A phenylalanine on one of the target's helices stands out at this site, surrounded by side chains from two helices of the binder. The target is a WXG100 family type VII secretion target protein from Sporolactobacillus shoreae, and its partner is a 79-residue minibinder. All structures and binding outcomes here are computed predictions, not measurements.

Target sequence: MRAMTKGGGGEISLNPGELERFAVRAQAISEIFQNKIEPEIGKLARLGYYADGEAADTFTKYRQALEKMRDVGDFYARAAQLLMFVAESMASQDEALAQAYDEGAVQ

Starting binder: MSRRYKKRRAILYDFKEQVRENKSIIKDFVKELADDDDDDDDDSEEITEVKDSILEYLKEALKDMDDMDKLVKKILKKM

This is the structural model for those sequences.
Amino acid sequence: MRAMTKGGGGEISLNPGELERFAVRAQAISEIFQNKIEPEIGKLARLGYYADGEAADTFTKYRQALEKMRDVGDFYARAAQLLMFVAESMASQDEALAQAYDEGAVQ
Amino acid sequence: MSRRYKKRRAILYDFKEQVRENKSIIKDFVKELADDDDDDDDDSEEITEVKDSILEYLKEALKDMDDMDKLVKKILKKM
């Protein structure tokens, strides 16, 4: 039983390796937001705190921006996980797809 | 064509649409930072540096998102 499901799926010109690199890129984007953009916006909000009557409006503006940037970063973190899951699913699905085709299409 | 392939294409189209929406959010914030300069008081040099850093990181993120758009298009074209 070394009957391996070799290369049959790789011929559809879409491969799990491309999706994995895509997932790595999505993770890198999420880390730019989480580790660089979000902390800098937080720093900006703190620095604006020393502004006199503008402090409340400044905090509100930057707090809203921070929440939006966090949402963007969160999207890319989830996208990285989804794309990795899809890539792994494709690697195993070449075998499952062939079996489903034999069972579902040929009745 | 199986339903799994149709769902995967739908997921990738939805992903592409969300990337477009996120790019719009980022571009709006970039414009807000550029328009919301420091004219109420003299912003400290530190505030200006932080705003410049945020703008630079956002531009890097937009460039990476453009690369992701190209990759998604390549994947969808091959499907």

Each design mutates the incumbent, the best binder so far.

## Design 1

Suppose the binder has tyrosine in place of Ile26, leucine in place of Ile47 and phenylalanine in place of Leu58, positions that touch target Phe33, Leu44 and Leu47, and Ile37, respectively. Does it become a poorer binder?

Yes, a far poorer one in prediction. Tyr26 hydrogen-bonds to the backbone of target Met69 and Phe58 also reaches that residue, but Leu47 shifts to target Phe59. The added bulk may unsettle the helices' fit.

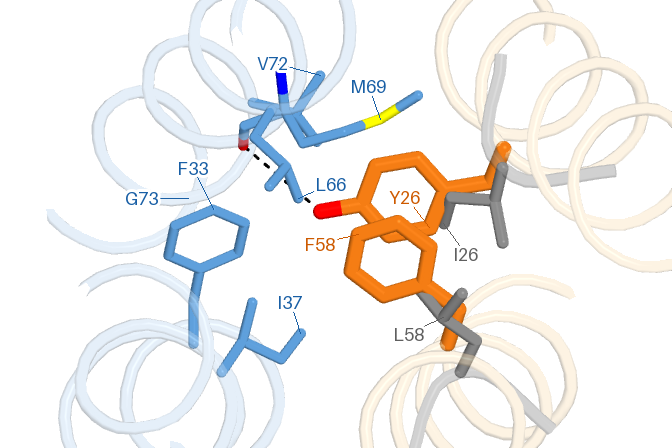
Tyrosine in place of Ile26 and phenylalanine in place of Leu58 near target Phe33, Ile37 and Met69, with old side chains gray, new ones orange and target residues blue. In every panel, a dashed line is a polar contact in that particular model; the text counts only contacts that most of the models share.

## Design 2

Binder Ile75 rests against target Leu14 and Phe22. With tyrosine in its place, is binding increased, decreased or unchanged?

Predicted binding is about unchanged, so the incumbent stays. The ring meets target Glu18 and Leu19 instead, perhaps an even trade.

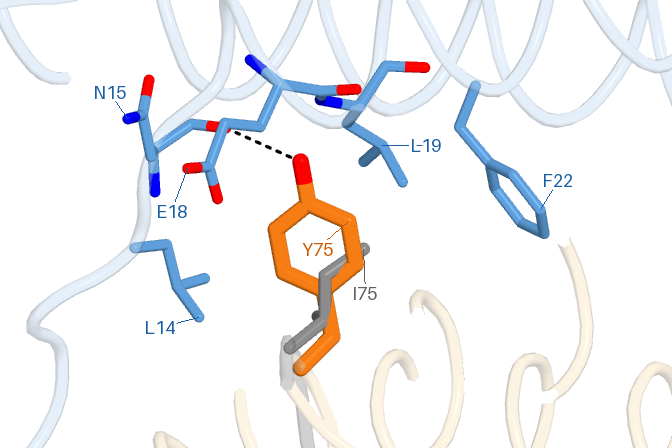
Tyrosine in place of Ile75, with target Leu14, Glu18, Leu19 and Phe22.

## Design 3

This design has tyrosine in place of Phe29, leucine in place of Glu46, phenylalanine in place of Tyr57 and tyrosine in place of Leu58. The originals touch a stretch including target Ile37, Ile41, Leu47 and Met69. Is binding gained or reduced?

Greatly reduced, by prediction. No reliable bound arrangement emerges, so contacts cannot explain the loss.

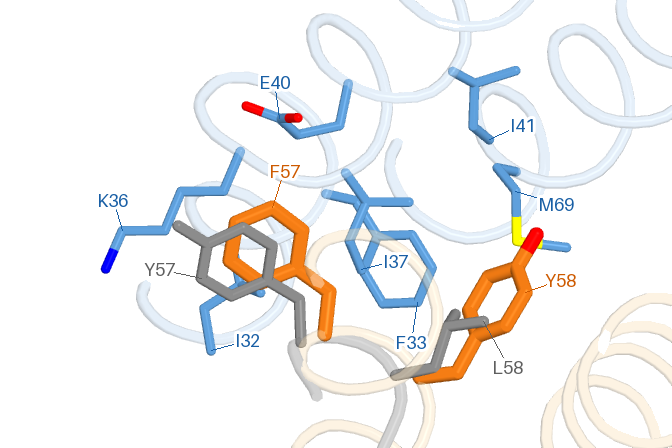
Phenylalanine in place of Tyr57 and tyrosine in place of Leu58, laid onto the incumbent's pose near target Lys36, Ile37 and Glu40.

## Design 4

What's the verdict on valine in place of Ile47, methionine in place of Ile54, arginine in place of Tyr57 and lysine in place of Leu58? The originals line the target from Lys36 to Leu47.

Unfavourable, with far weaker predicted binding. The binder's placement is uncertain, though putting charges beside nonpolar target Ile37 is plausibly costly.

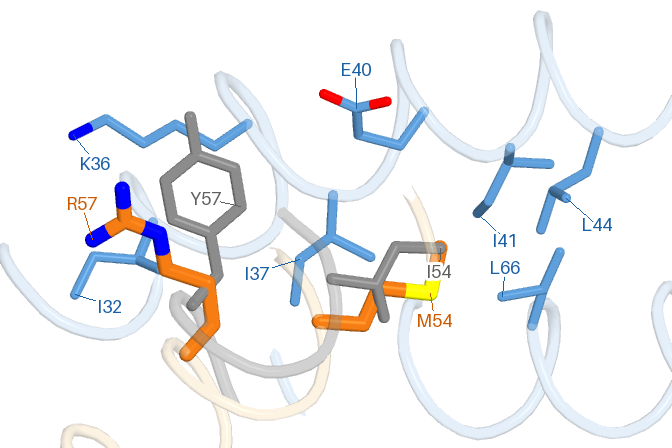
Arginine in place of Tyr57 and methionine in place of Ile54, with target Lys36, Ile37 and Leu44.

## Design 5

Binder Phe15 contacts target Phe22, Phe75, Ala79 and Leu83; binder Ser53 grazes target Glu40; binder Lys78 meets target Ser13. Is it a step backward to put isoleucine in place of both Phe15 and Ser53, and arginine in place of Lys78?

No, a predicted step forward, and this becomes the incumbent. Ile15 keeps the old contacts except target Phe22, Ile53 settles against target Glu40, and Arg78 forms a salt bridge with target Glu18. Packing and charge pairing may both contribute.

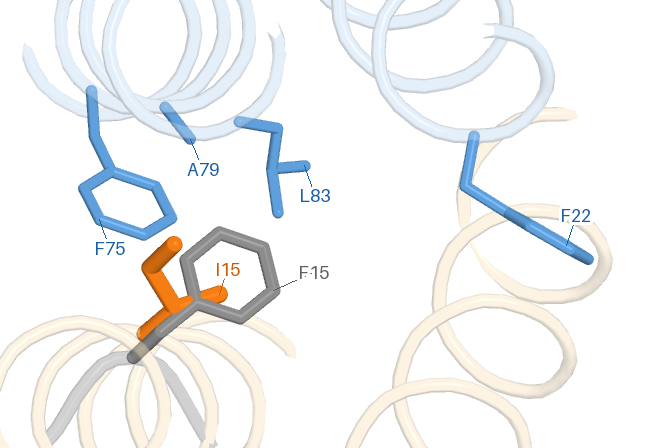
Isoleucine in place of Phe15, with target Phe22, Phe75, Ala79 and Leu83.

## Design 6

Suppose alanine stands in place of Ile75, which now touches target Leu14. Is the binder poorer?

Yes, it is predicted to be poorer. Ala75 touches target Leu14 and Phe22, while binder Met68 loses target Ile29. The local contacts offer no clear explanation.

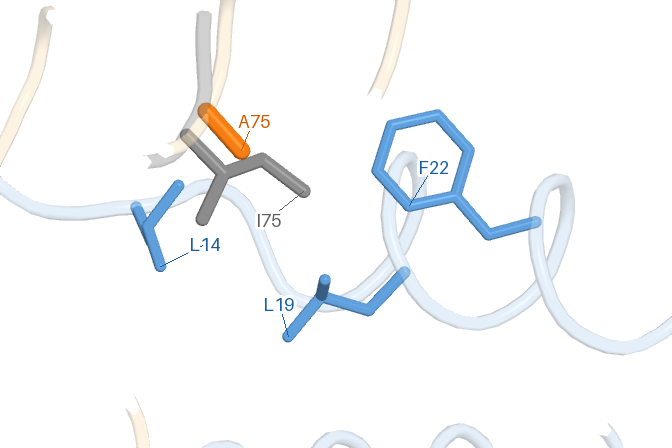
Alanine in place of Ile75, with target Leu14, Leu19 and Phe22.

## Design 7

Binder Val19 lies against target Phe75 and Tyr76. Does isoleucine in place of Val19 leave binding increased, decreased or unchanged?

Increased in the model, giving a new incumbent. Ile19 retains only target Tyr76, and binder Met68 gains target Arg25. The extra carbon may fill the space beside the tyrosine more snugly.

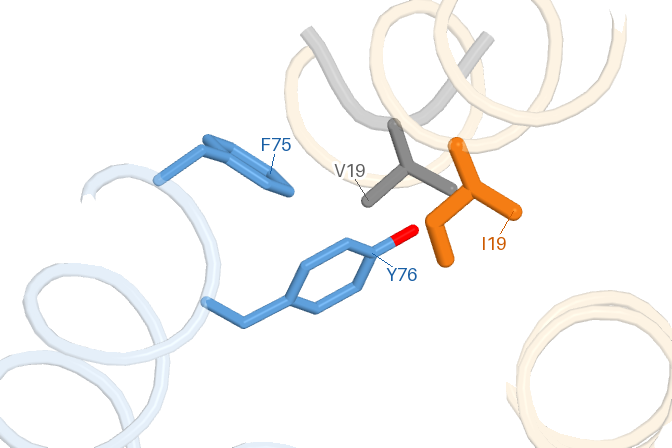
Isoleucine in place of Val19, with target Phe75 and Tyr76.

## Design 8

Take leucine in place of Ile26, proline in place of Asp36, arginine in place of Tyr57 and valine in place of Ile75. Asp36 makes polar bonds to target Lys61 and Tyr62; the others' partners include target Phe33, Lys36 and Glu18. Is binding gained or reduced?

Predicted binding is sharply reduced. Pro36 loses those bonds, and Arg57 brings positive charge near target Lys36. Either could hurt, as could proline within a helix.

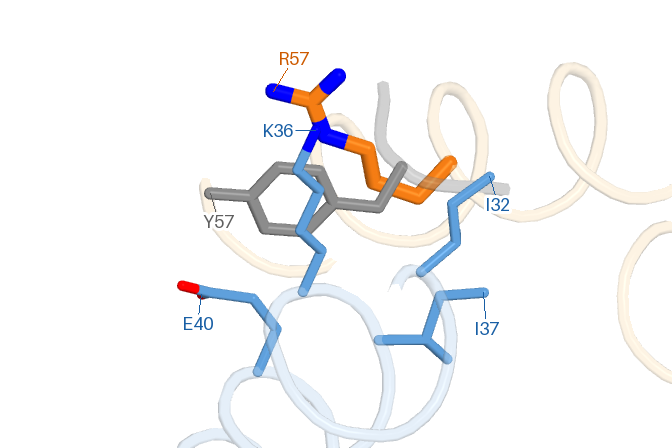
Arginine in place of Tyr57, with target Lys36, Ile37 and Glu40.

## Design 9

What's the verdict on aspartate in place of Met1, glycine in place of Leu58 and glutamate in place of Val72? Met1 has no lasting contact, Leu58 touches target Ile37, and binder Val72 touches target Phe22.

Unfavourable, with weaker computed binding. Asp1 only brushes target Gln93, Gly58 scarcely reaches target Ile37, and Glu72 sets a charge against target Phe22. Poorer hydrophobic packing is a likely cause.

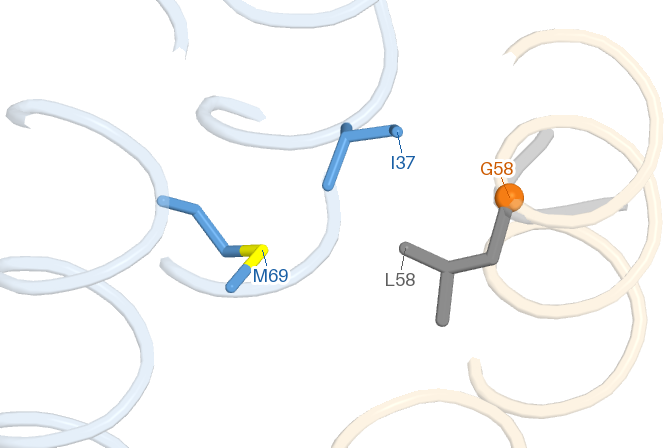
Glycine in place of Leu58, with target Ile37 and Met69.

## Design 10

Consider alanine in place of Phe29, tyrosine in place of Ile47, glycine in place of Leu58 and histidine in place of Ile75. Their respective partners include target Ile41, Leu47, Ile37 and Glu18. Is this a step backward?

Yes, modelled binding worsens greatly. Tyr47 moves to target Leu44 and His75 to target Leu19. Ala29 loses target Ile41 and Gly58 only skims target Ile37, probably leaving hollows in the interface.

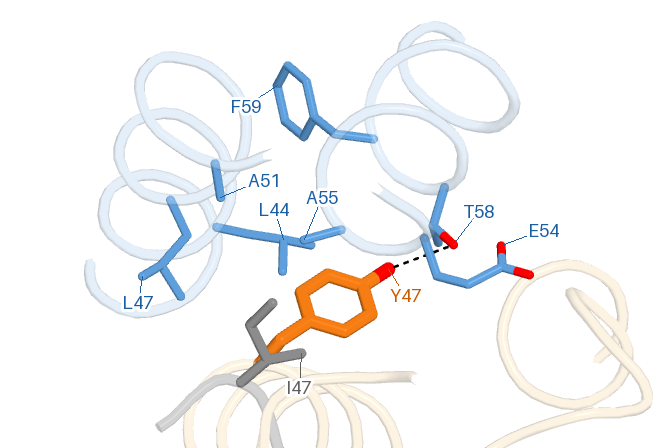
Tyrosine in place of Ile47, with target Leu44, Leu47 and Phe59.

## Design 11

Suppose there is glutamate in place of Val50, leucine in place of Ile54, isoleucine in place of Val72 and alanine in place of Ile75. The first pair share target Glu40 and Leu44; the others touch target Phe22 and Glu18, respectively. Is the binder poorer?

No, it is predicted to be better and becomes the incumbent. Glu50 forms a salt bridge with target Lys43 despite nearby target Glu40, Leu54 adds target Ile37, and Ile72 and Ala75 meet target Phe22. Fuller packing may help, but no mutation can claim the credit, and Ala75 alone is a loss in Design 6.

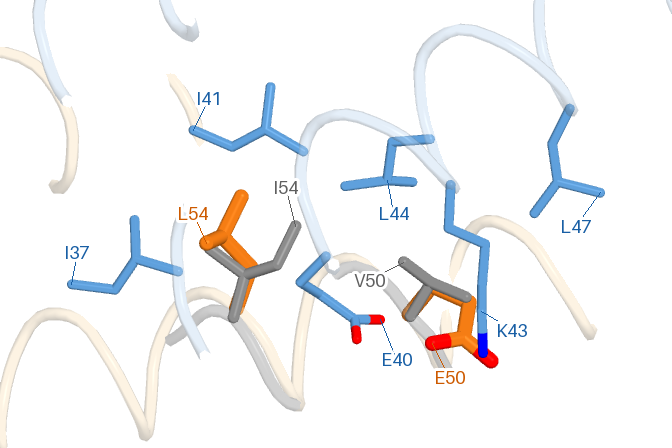
Glutamate in place of Val50 and leucine in place of Ile54, with target Ile37, Glu40, Lys43 and Leu44.

## Design 12

Next come leucine in place of Arg4, tyrosine in place of Phe29, proline in place of Glu50 and glutamate in place of Ile53. The originals lie by target Gln93, Ile41, Lys43 and Glu40, respectively. Is binding increased, decreased or unchanged?

About unchanged in prediction, so the incumbent stays. Leu4 reaches target Asp94 and Ala98. That may offset the lost salt bridge, Tyr29 leaving target Ile41, and Glu53 facing like-charged target Glu40.

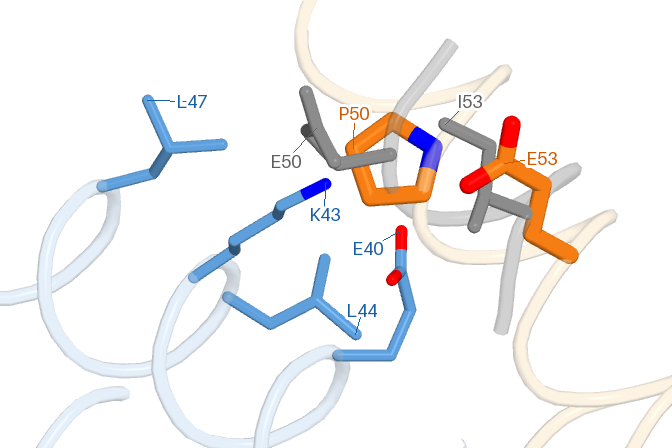
Proline in place of Glu50 and glutamate in place of Ile53, with target Glu40, Lys43 and Leu44.

## Design 13

Binder Arg4 only grazes target Gln93. Is binding gained or reduced with histidine in its place?

Neither; predicted binding is much the same, and Arg4 stays. Histidine makes the same glancing contact, probably too slight to matter.

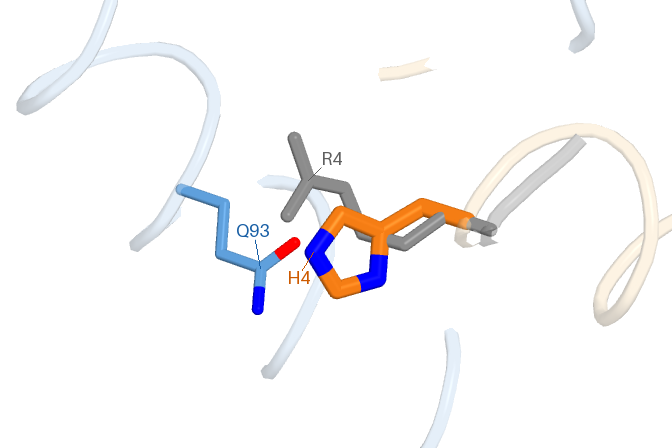
Histidine in place of Arg4, with target Gln93.

## Design 14

What's the verdict on tyrosine in place of Asp42, lysine in place of Glu46 and asparagine in place of Glu50? Loop residue Asp42 has no stable partner, Glu46 touches target Leu47, and Glu50 pairs with target Lys43.

Neutral in the model, and the incumbent holds. Tyr42 finds target Ala51, while Lys46 and Asn50 touch target Leu47. The salt bridge disappears, suggesting it is replaceable.

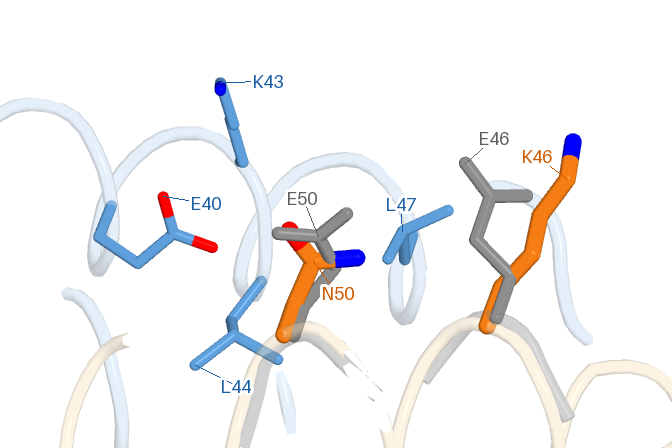
Asparagine in place of Glu50 and lysine in place of Glu46, with target Lys43, Leu44 and Leu47.

## Design 15

Binder Leu54 nestles among target Ile37, Glu40, Ile41 and Leu44; binder Ala75 meets target Phe22; binder Asp42 lies free. Is it a step backward to put arginine in place of both Asp42 and Leu54, and serine in place of Ala75?

Yes, predicted binding worsens greatly. Arg42 stays unengaged and Ser75 hydrogen-bonds to target Glu18, but Arg54 loses both target isoleucines. A charge probably suits this nonpolar patch poorly.

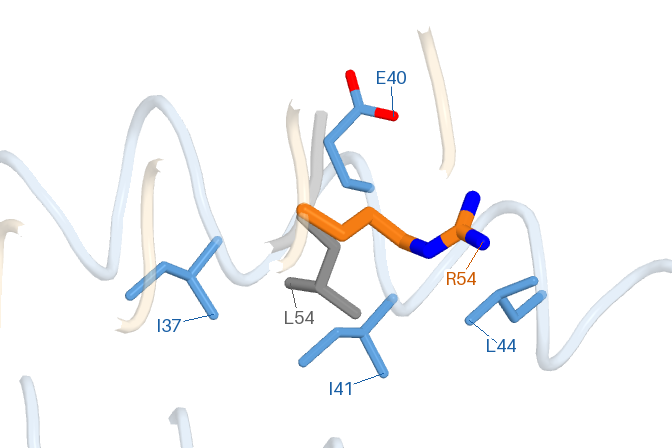
Arginine in place of Leu54, with target Ile37, Glu40, Ile41 and Leu44.

## Design 16

Suppose lysine sits in place of Leu71, which touches target Phe22 and Arg25. Is the binder poorer?

No, it is predicted to be about as good, and Leu71 stays. Lysine keeps both contacts, its long carbon chain perhaps standing in for leucine despite the like charge nearby.

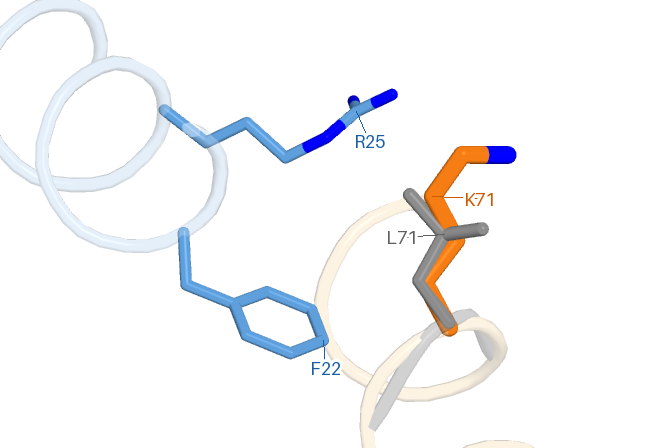
Lysine in place of Leu71, with target Phe22 and Arg25.

## What the predictions favor

Design 11 is the best overall, carrying forward the mutations of Designs 5 and 7. It is predicted to bind far better than the start, with a confidently modelled interface.

Final binder: MSRRYKKRRAILYDIKEQIRENKSIIKDFVKELADDDDDDDDDSEEITEEKDILLEYLKEALKDMDDMDKLIKKALKRM

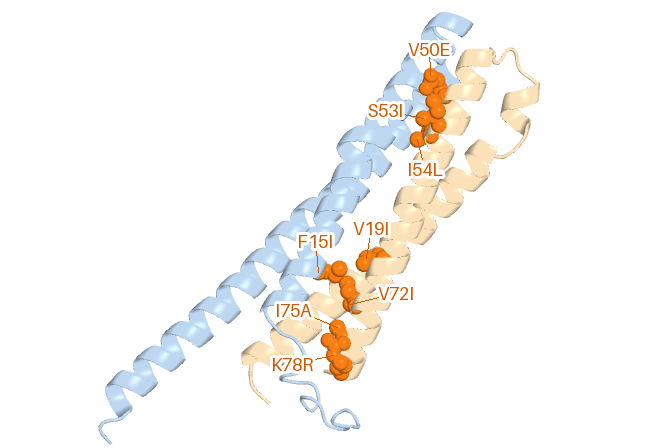
The final complex, with the target pale blue, the binder pale orange and side chains that differ from the start as orange spheres.

The predictions favor two helices presenting a long nonpolar face. On one, binder Ile15 and Ile19 meet target Phe75 and Tyr76, with Ile19 the only gain shown in isolation, while binder Ile26 and an aromatic residue at 29 cover target Met69. On the other, binder Leu54 and Leu58 cover target Ile37, binder Tyr57 lies along target Lys36, and binder Met68 and Ile72 close around target Phe22.

Charged side chains fit at the edges, as with binder Arg78 beside target Glu18, and binder positions 4, 50 and 71 accept varied chemistry. The predictions argue against charge at binder positions 54, 58 and 72, arginine at 57, proline at 36, alanine at 29, and glycine or aromatic rings at 58, though each of these warnings comes from mutations made in combination.